# An antibody Fv against a DNA-binding protein

The target was a small DNA-binding protein, or possibly one domain of it.

Target sequence: MLARLPNVHYGSHMTTKTVGELVSEAIATEDRSEAWVAEQVGMSPSTLRRRIRRGGDFTAPELMRIAHALHIAPVTLLPDEFLSRSA

Starting Fv: VH: EVQLVESGGGLVQPGGSLRLSCAASGFTISAVAIHWVRQAPGKGLEWVARIVTILGTTRYADSVKGRFTISADTSKNTAYLQMNSLRAEDTAVYYCAKKQLGKYSKFFDVWGQGTLVTVSS VL: DIQMTQSPSSLSASVGDRVTITCRASQDLDYDGYNSLAWYQQKPGKAPKLLIYWASTLQSGVPSRFSGSGSGTDFTLTISSLQPEDFATYYCQQGYDSPFTFGQGTKVEIK

Modelled complex:
Amino acid sequence: MLARLPNVHYGSHMTTKTVGELVSEAIATEDRSEAWVAEQVGMSPSTLRRRIRRGGDFTAPELMRIAHALHIAPVTLLPDEFLSRSA
Amino acid sequence: EVQLVESGGGLVQPGGSLRLSCAASGFTISAVAIHWVRQAPGKGLEWVARIVTILGTTRYADSVKGRFTISADTSKNTAYLQMNSLRAEDTAVYYCAKKQLGKYSKFFDVWGQGTLVTVSS
Amino acid sequence: DIQMTQSPSSLSASVGDRVTITCRASQDLDYDGYNSLAWYQQKPGKAPKLLIYWASTLQSGVPSRFSGSGSGTDFTLTISSLQPEDFATYYCQQGYDSPFTFGQGTKVEIK
């Protein structure tokens, strides 16, 4: 019920967000630290932070593990252009 | 006026169940996270659970995992705490509190008045 | 879990005194230059009231005699000139990682 909007994104929609921004905002919204998420997905904290800062150069399996660790839908970590469809 | 009001507390026997309500006014709960924080008599504050209402994602303290369920009904602007398998150590005043969504908003700016739950034979 | 340790557990003070309460976190609370540390005041029979967030930012409506300082793991709440309405219990809280945890509290009593 609470997740009624199909393309819910964390934070502001001033510009198209990168995967890195979406990951960073999801971690914060779910009240976890980057260090905790890194541990859950088998990265060092510095690797996770670097990936976030560089626009989110995560592989698909990495994004899936992050979404599963946070218990959120993986689509939440995808930019709008991945979710937009032509009519 | 931004306000949270808890209700549903009372006396219950061990093993019993109780449902607390947290009614919000002056803002919509879909824009925030709702947390439950409890305080045993004469003791400090203990975080219990939270829901990010628009996403429905939840977190629980280990002490209540599997026994308590937090939920929200945005149409009633109300969050709930379903407490099952209650124990004497769950006796406390239960507060609901509001936390803004965002990377840096990790504090509770609005609290309800609290509702007392007493678990006793 | 991040452990929060307050000191002292209680203190007695007179109106007009300068009061200092400390809080130590078991982990660094810094994220992007923001320290996820808040201070609350609680009077008997009442809910906690937010005083300070981000370690040092005063919540709207809180008197300027309250101030917060510190970063990383060590934080301080200061009341520059204690008033009769300031006799209460004070809690620090970390928001760095779930579960969010509180210090044990510091009771400030009238001497």

The site centred on a helix carrying S24, A28, T29 and E30, and on the following loop, D31–S33. Antibody residues carry H: for the heavy chain or L: for the light chain, numbered sequentially along each. Residues without a prefix belong to the target. All structures and binding outcomes here were predicted from models, not measured.

## CDR-H2 and the CDR1 loops

Trial 1 made the replacement H:R59M in CDR-H2. The arginine had hydrogen-bonded to the L70 backbone while sitting near R32, another positive charge. Computed binding went up, and the variant became the working design. Methionine packed against R32, and L:S98 traded its packing on D31 and R32 for an extra hydrogen bond to the D31 backbone. Removing charge repulsion probably outweighed the lost bond to L70.

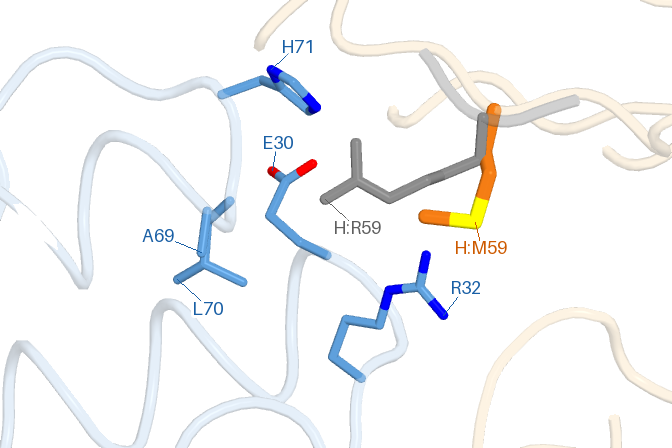
H:R59M near E30, R32 and A69–H71, with the old side chain gray, the new one orange and target residues blue. Throughout, dashed lines are the polar contacts of just the one model drawn; the description keeps to bonds found in a majority of the models.

Trial 2 tested H:H35K in CDR-H1, where histidine had only grazed D31. Computed binding fell sharply, and the complex could not be modelled reliably. Lysine might seem a natural partner for aspartate, but H:R50, H:K99 and H:K106 already paired with D31. Another positive charge may have crowded them.

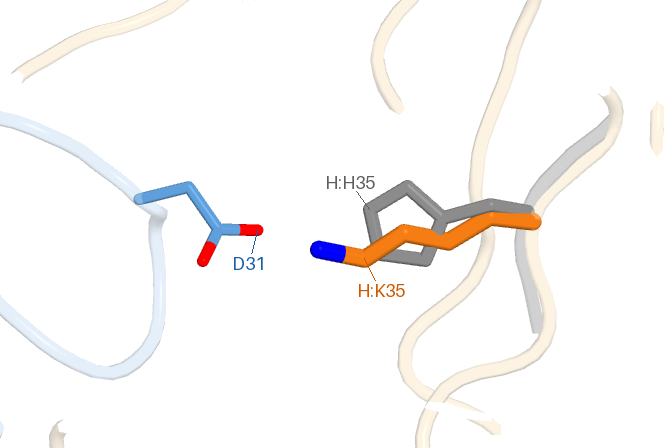
H:H35K near D31, with the variant overlaid on the earlier pose.

Trial 3 introduced L:D32Q in CDR-L1. This aspartate had no consistent target contact in the working design. Predicted binding hardly moved, and the replacement was not kept. Glutamine merely brushed R49, suggesting that little was gained or lost at this edge.

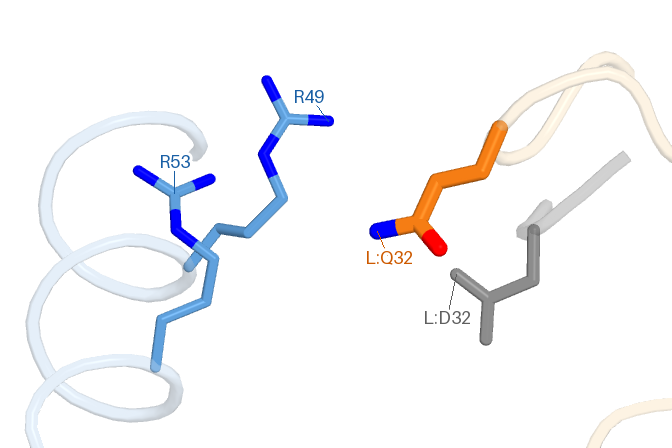
L:D32Q with R49 and R53.

## Contacts along the S24–S33 stretch

Trial 4 combined H:L55F/H:K106N. In CDR-H2, the leucine had lightly touched T29 and E30. In CDR-H3, the lysine had hydrogen-bonded to the A28 backbone and formed a salt bridge with D31. The pair was predicted to weaken binding greatly, and no dependable pose emerged. Asparagine lacks lysine's reach and charge, while phenylalanine adds bulk, so either could have contributed.

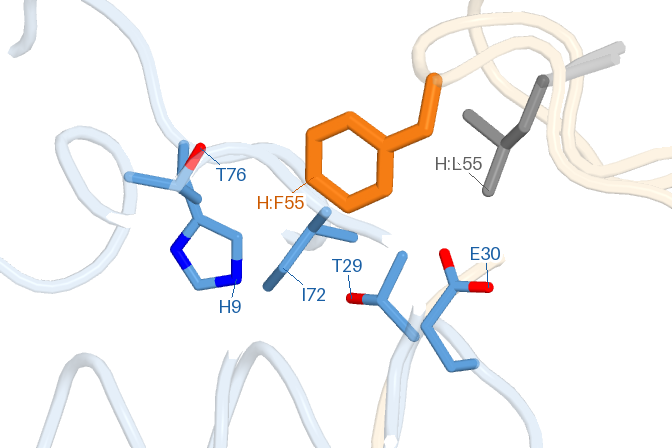
H:L55F with H9, T29, E30, I72 and T76.

Trial 5 paired H:V52S/H:K103N. The CDR-H2 valine had packed on T29, and the CDR-H3 lysine had lain against A28 and hydrogen-bonded to S24. Computed binding dropped steeply, leaving the antibody's placement uncertain. Both replacements removed nonpolar surface that had faced the helix, but their effects could not be separated.

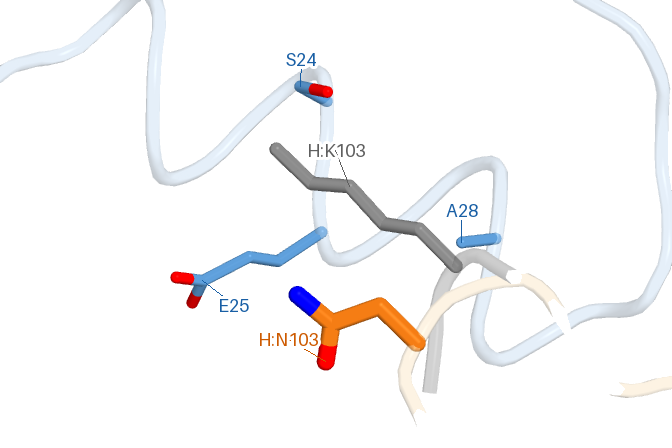
H:K103N near S24, E25 and A28, overlaid on the earlier pose.

Trial 6 made H:K106H/L:S98G, changing the lysine that held A28 and D31 and a CDR-L3 serine that hydrogen-bonded with D31 and R32. Computed binding went far down, with no trustworthy structure. Histidine is shorter than lysine and mostly neutral, and glycine can loosen a loop. Either might have disturbed the contacts around D31.

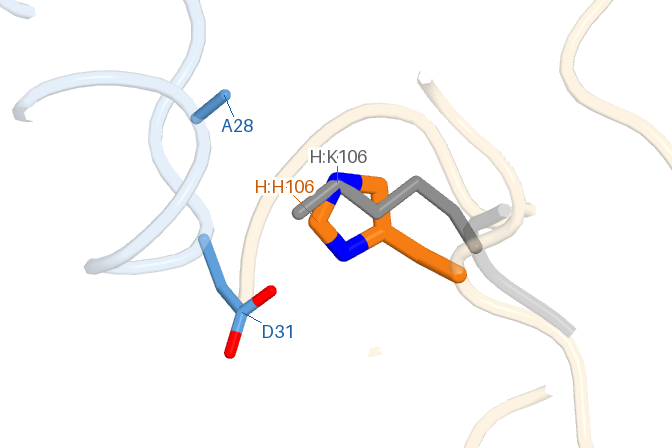
H:K106H near A28 and D31, overlaid on the earlier pose.

Trial 7 tested L:Y31F/L:D97S. The CDR-L1 tyrosine had packed on E34. The CDR-L3 aspartate had rested against R32 and S33, forming a salt bridge with the former and a hydrogen bond to the latter's backbone. Together the replacements were predicted to weaken binding. Neither new residue held a stable contact, and L:S98 lost hydrogen bonds to D31 and R32, although H:M59 gained packing on D31. Losing the negative charge opposite R32 was a plausible cause, but the missing tyrosine hydroxyl may also have mattered.

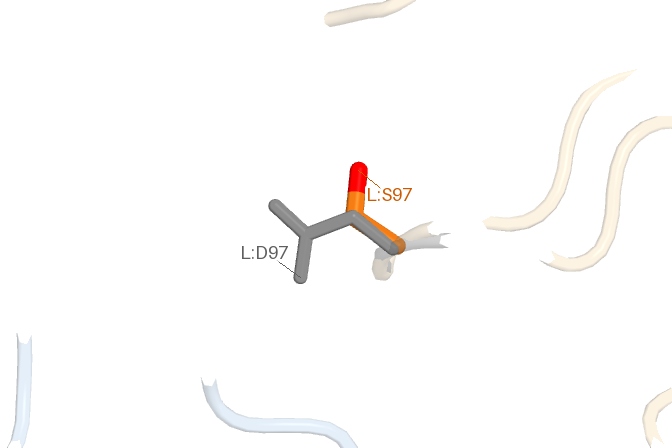
L:D97S, with the earlier binder overlaid on the new pose and no target residue close enough to draw.

Trial 8 made H:K106S alone, replacing the lysine that linked the A28 backbone and D31. A large fall in computed binding followed. Serine made no lasting contact, and L:S98 gave up hydrogen bonds to D31 and R32 while gaining packing on D31. Position H:106 apparently needed a long, positively charged side chain, which would also fit the asparagine and histidine variants.

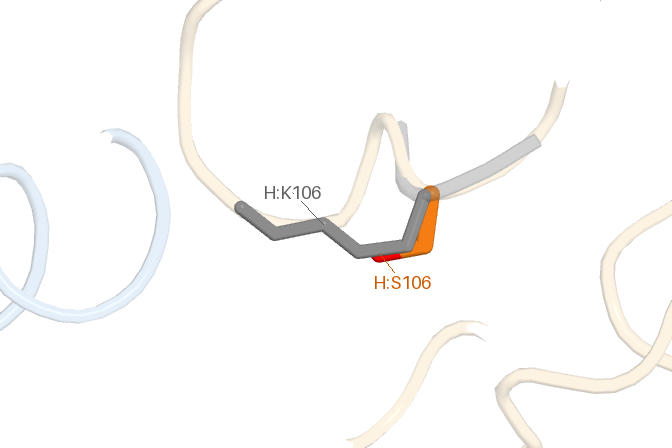
H:K106S, with the earlier binder overlaid on the new pose and no target residue within drawing range.

## CDR-H3 and the neighbouring loops

Trial 9 introduced H:G102F at a CDR-H3 glycine with no regular target contact. Computed binding stayed about level, and glycine was retained. The phenylalanine found no partner either. A hydrophobic ring generally helps only when there is a surface to bury it against.

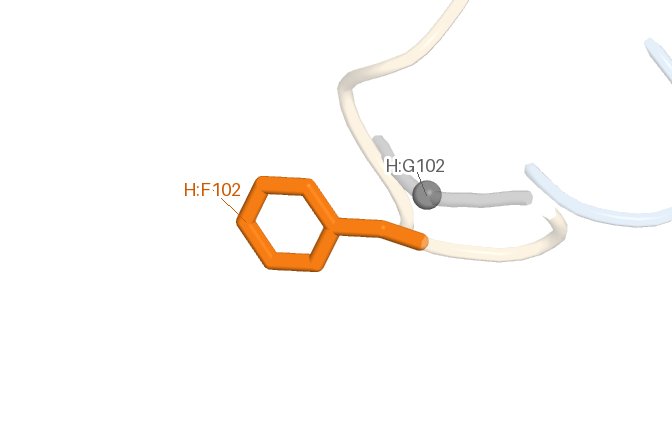
H:G102F, with no target residue near enough to show.

Trial 10 tested L:F100W in CDR-L3, where phenylalanine had packed on D31. The replacement was predicted to weaken binding severely, and the model did not settle on a convincing pose. Tryptophan's larger ring system may not have fitted among the residues surrounding D31.

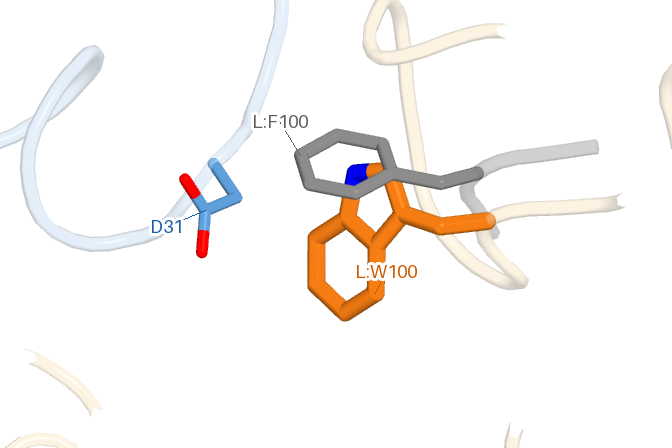
L:F100W beside D31.

Trial 11 made H:K103P, replacing the lysine that touched S24 and A28. Computed binding went down by a wide margin, and the pose was unreliable. Proline cannot make lysine's side-chain hydrogen bond, and it restricts the backbone, so lost contacts or a reshaped CDR-H3 could have been responsible.

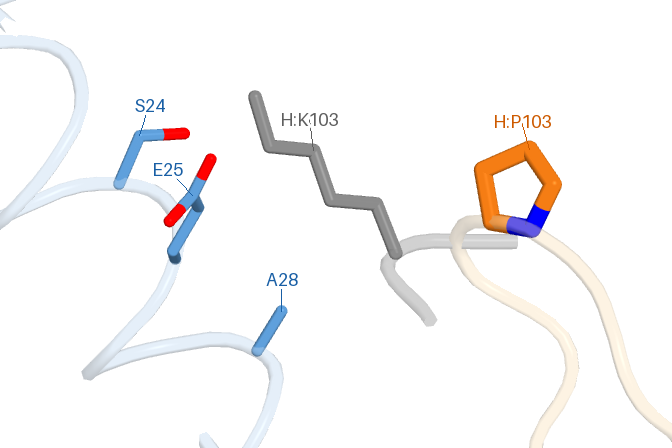
H:K103P near S24, E25 and A28, overlaid on the earlier pose.

Trial 12 combined H:V52M/H:K103N, changing the valine on T29 and the lysine against S24 and A28. Predicted binding was much weaker, again without a credible complex. Keeping H:52 hydrophobic did not rescue the pair. Every variant lacking H:K103 had fared poorly, which pointed toward that lysine, although neither H:52 replacement was tested alone.

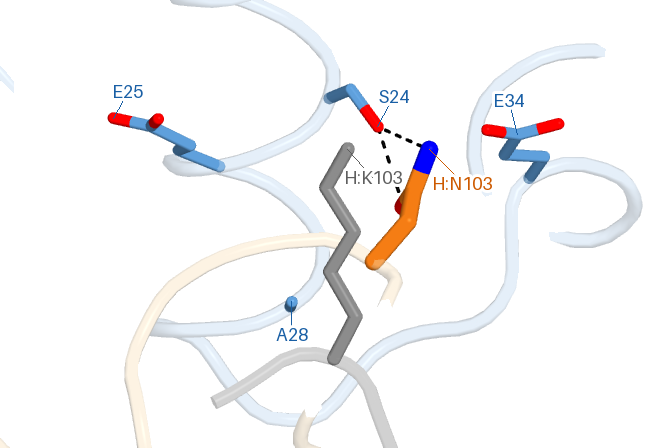
H:K103N with S24, E25, A28 and E34.

Trial 13 paired H:K106R/L:Y34K. The lysine had contacted the A28 backbone and D31, whereas the CDR-L1 tyrosine had no persistent target contact. The pair was predicted to strengthen binding, and both replacements entered the working design.

Arginine packed on A28 and hydrogen-bonded to the backbones of A28 and R32, without the salt bridge to D31. H:L101 gained packing on T29, the H:G102 backbone bonded to T29, and L:D97 bonded to S33, while L:S98 lost one bond to D31. Arginine keeps lysine's reach and charge and offers more hydrogen-bond donors, which may have suited these backbone carbonyls. L:K34 stayed clear of the target, but an indirect contribution could not be excluded.

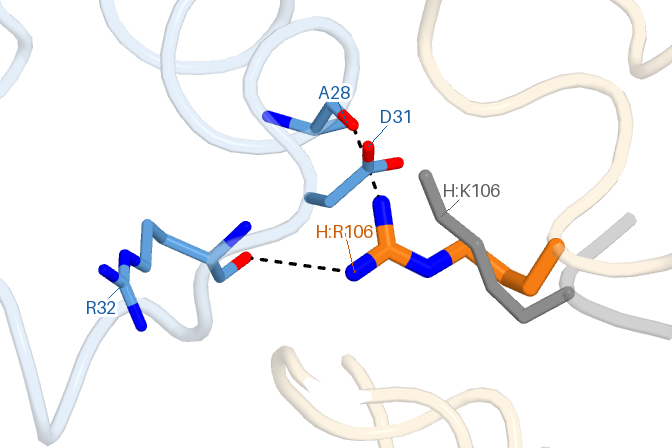
H:K106R with A28, D31 and R32.

## The light-chain loops

Trial 14 introduced L:S98R. The serine had packed on D31 and used its backbone to hydrogen-bond with D31 and R32. Computed binding declined sharply. Arginine gained a salt bridge and a backbone hydrogen bond with E30, but it also packed against the like-charged R32. Packing was lost between H:R50 and E30, H:M59 and R32, and H:L101 and T29, while L:D32 picked up contact with R49. Repulsion and crowding probably cost more than the new salt bridge supplied.

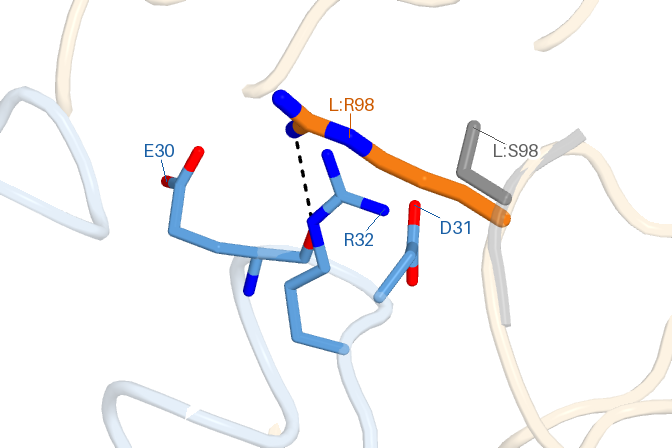
L:S98R near E30, D31 and R32, with the earlier binder overlaid on the new pose.

Trial 15 tested L:G95S at a CDR-L3 glycine that did not engage the target. Computed binding rose, and the serine joined the working design. It made no direct contact either. L:D97 gained packing on W36 and lost a hydrogen bond to S33, and H:R106 lost its bond to R32. These shifts did not clearly explain the gain, though serine may have steadied the loop.

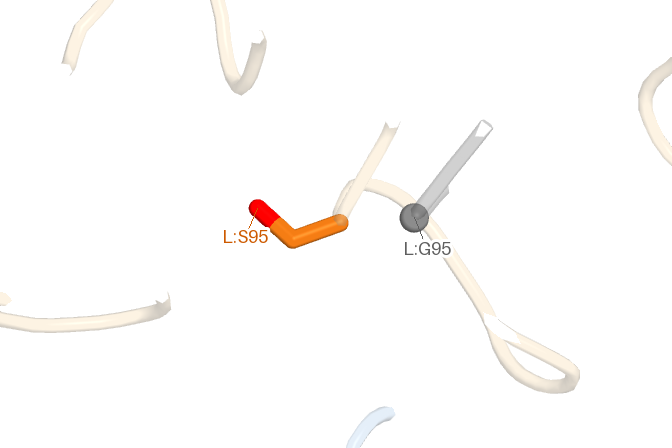
L:G95S, with no target residue close enough to draw.

Trial 16 made L:D32Y, at an aspartate that by then formed a salt bridge with R53. Computed binding was essentially unchanged, so aspartate stayed. Tyrosine packed on S24 and E34 and hydrogen-bonded to E34, apparently exchanging one set of contacts for another of similar worth.

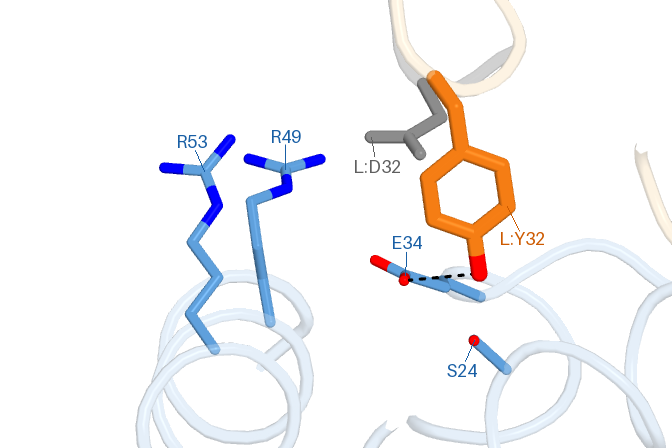
L:D32Y with S24, E34, R49 and R53.

## The heavy chain and the target's N-terminal loop

Trial 17 tested H:L55F alone. In this working design, the leucine packed on A3 and L5. The replacement was predicted to weaken binding substantially. Phenylalanine only skimmed E25 and T29, and packing disappeared between H:L101 and P6, L:Y31 and A28, and L:D97 and W36. Losses across both chains suggested that the rigid ring fitted poorly and shifted the whole interface.

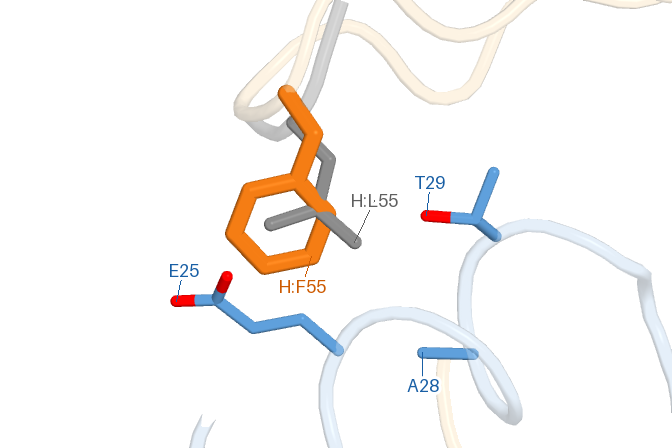
H:L55F near E25, A28 and T29, with the earlier binder overlaid on the new pose.

Trial 18 introduced H:L101A in CDR-H3, where leucine had packed on P6 and T29. Computed binding went down. Alanine made no firm contact, H:L55 left A3 and L5, and H:G102 lost its bond to T29. H:Y104 gained a hydrogen bond to S24, and H:K103 formed a salt bridge with E25 but approached the like-charged K17. These polar contacts apparently could not make up for the hydrophobic packing.

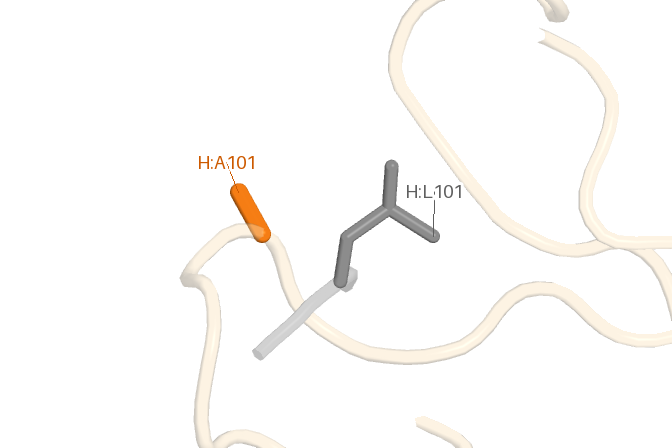
H:L101A, with the earlier binder overlaid on the new pose and no target residue near enough to show.

## The whole interface

The best design came from trial 15 and carried H:R59M/H:K106R/L:Y34K/L:G95S. Its computed binding was far above that of the starting Fv, and its interface was modelled with confidence.

Final Fv: VH: EVQLVESGGGLVQPGGSLRLSCAASGFTISAVAIHWVRQAPGKGLEWVARIVTILGTTMYADSVKGRFTISADTSKNTAYLQMNSLRAEDTAVYYCAKKQLGKYSRFFDVWGQGTLVTVSS VL: DIQMTQSPSSLSASVGDRVTITCRASQDLDYDGKNSLAWYQQKPGKAPKLLIYWASTLQSGVPSRFSGSGSGTDFTLTISSLQPEDFATYYCQQSYDSPFTFGQGTKVEIK

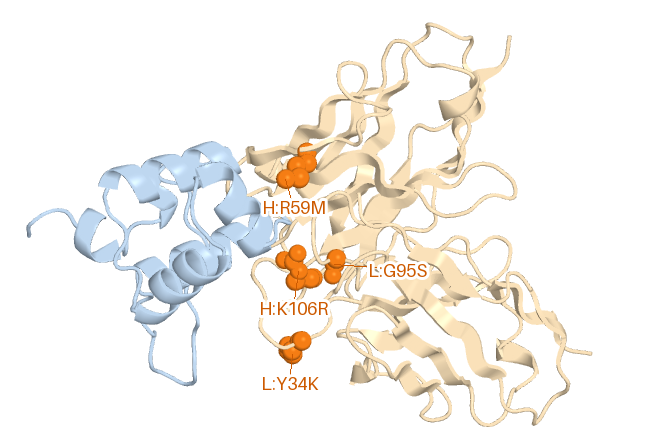
The final complex, with the target pale blue, the binder pale orange and the side chains changed from the start as orange spheres.

The predictions favored a binder matched to the alternating charges of E30, D31 and R32. Positive H:R50 and H:K99 met the acidic pair, supported by H:T57 on E30 and L:F100 on D31. R32 was best served by negative L:D97, neutral H:M59 and a small L:S98 bonding through its backbone, while L:Y31 and L:Y96 covered S33.

Along the helix, the models preferred a long, basic side chain at H:106, reaching the A28 backbone. H:V52 packed on T29, and leucines at H:55 and H:101 extended the nonpolar contact to A3, L5 and P6. Lysine appeared worth keeping at H:103, although it had no steady contact in the final model. Serine was preferred to glycine at L:95, whereas L:32 and H:102 tolerated the replacements tried.

The predictions argued against positive charge beside R32, lysine at H:35, bulkier rings at H:55 or L:100, proline at H:103, and short side chains at H:101 or H:106.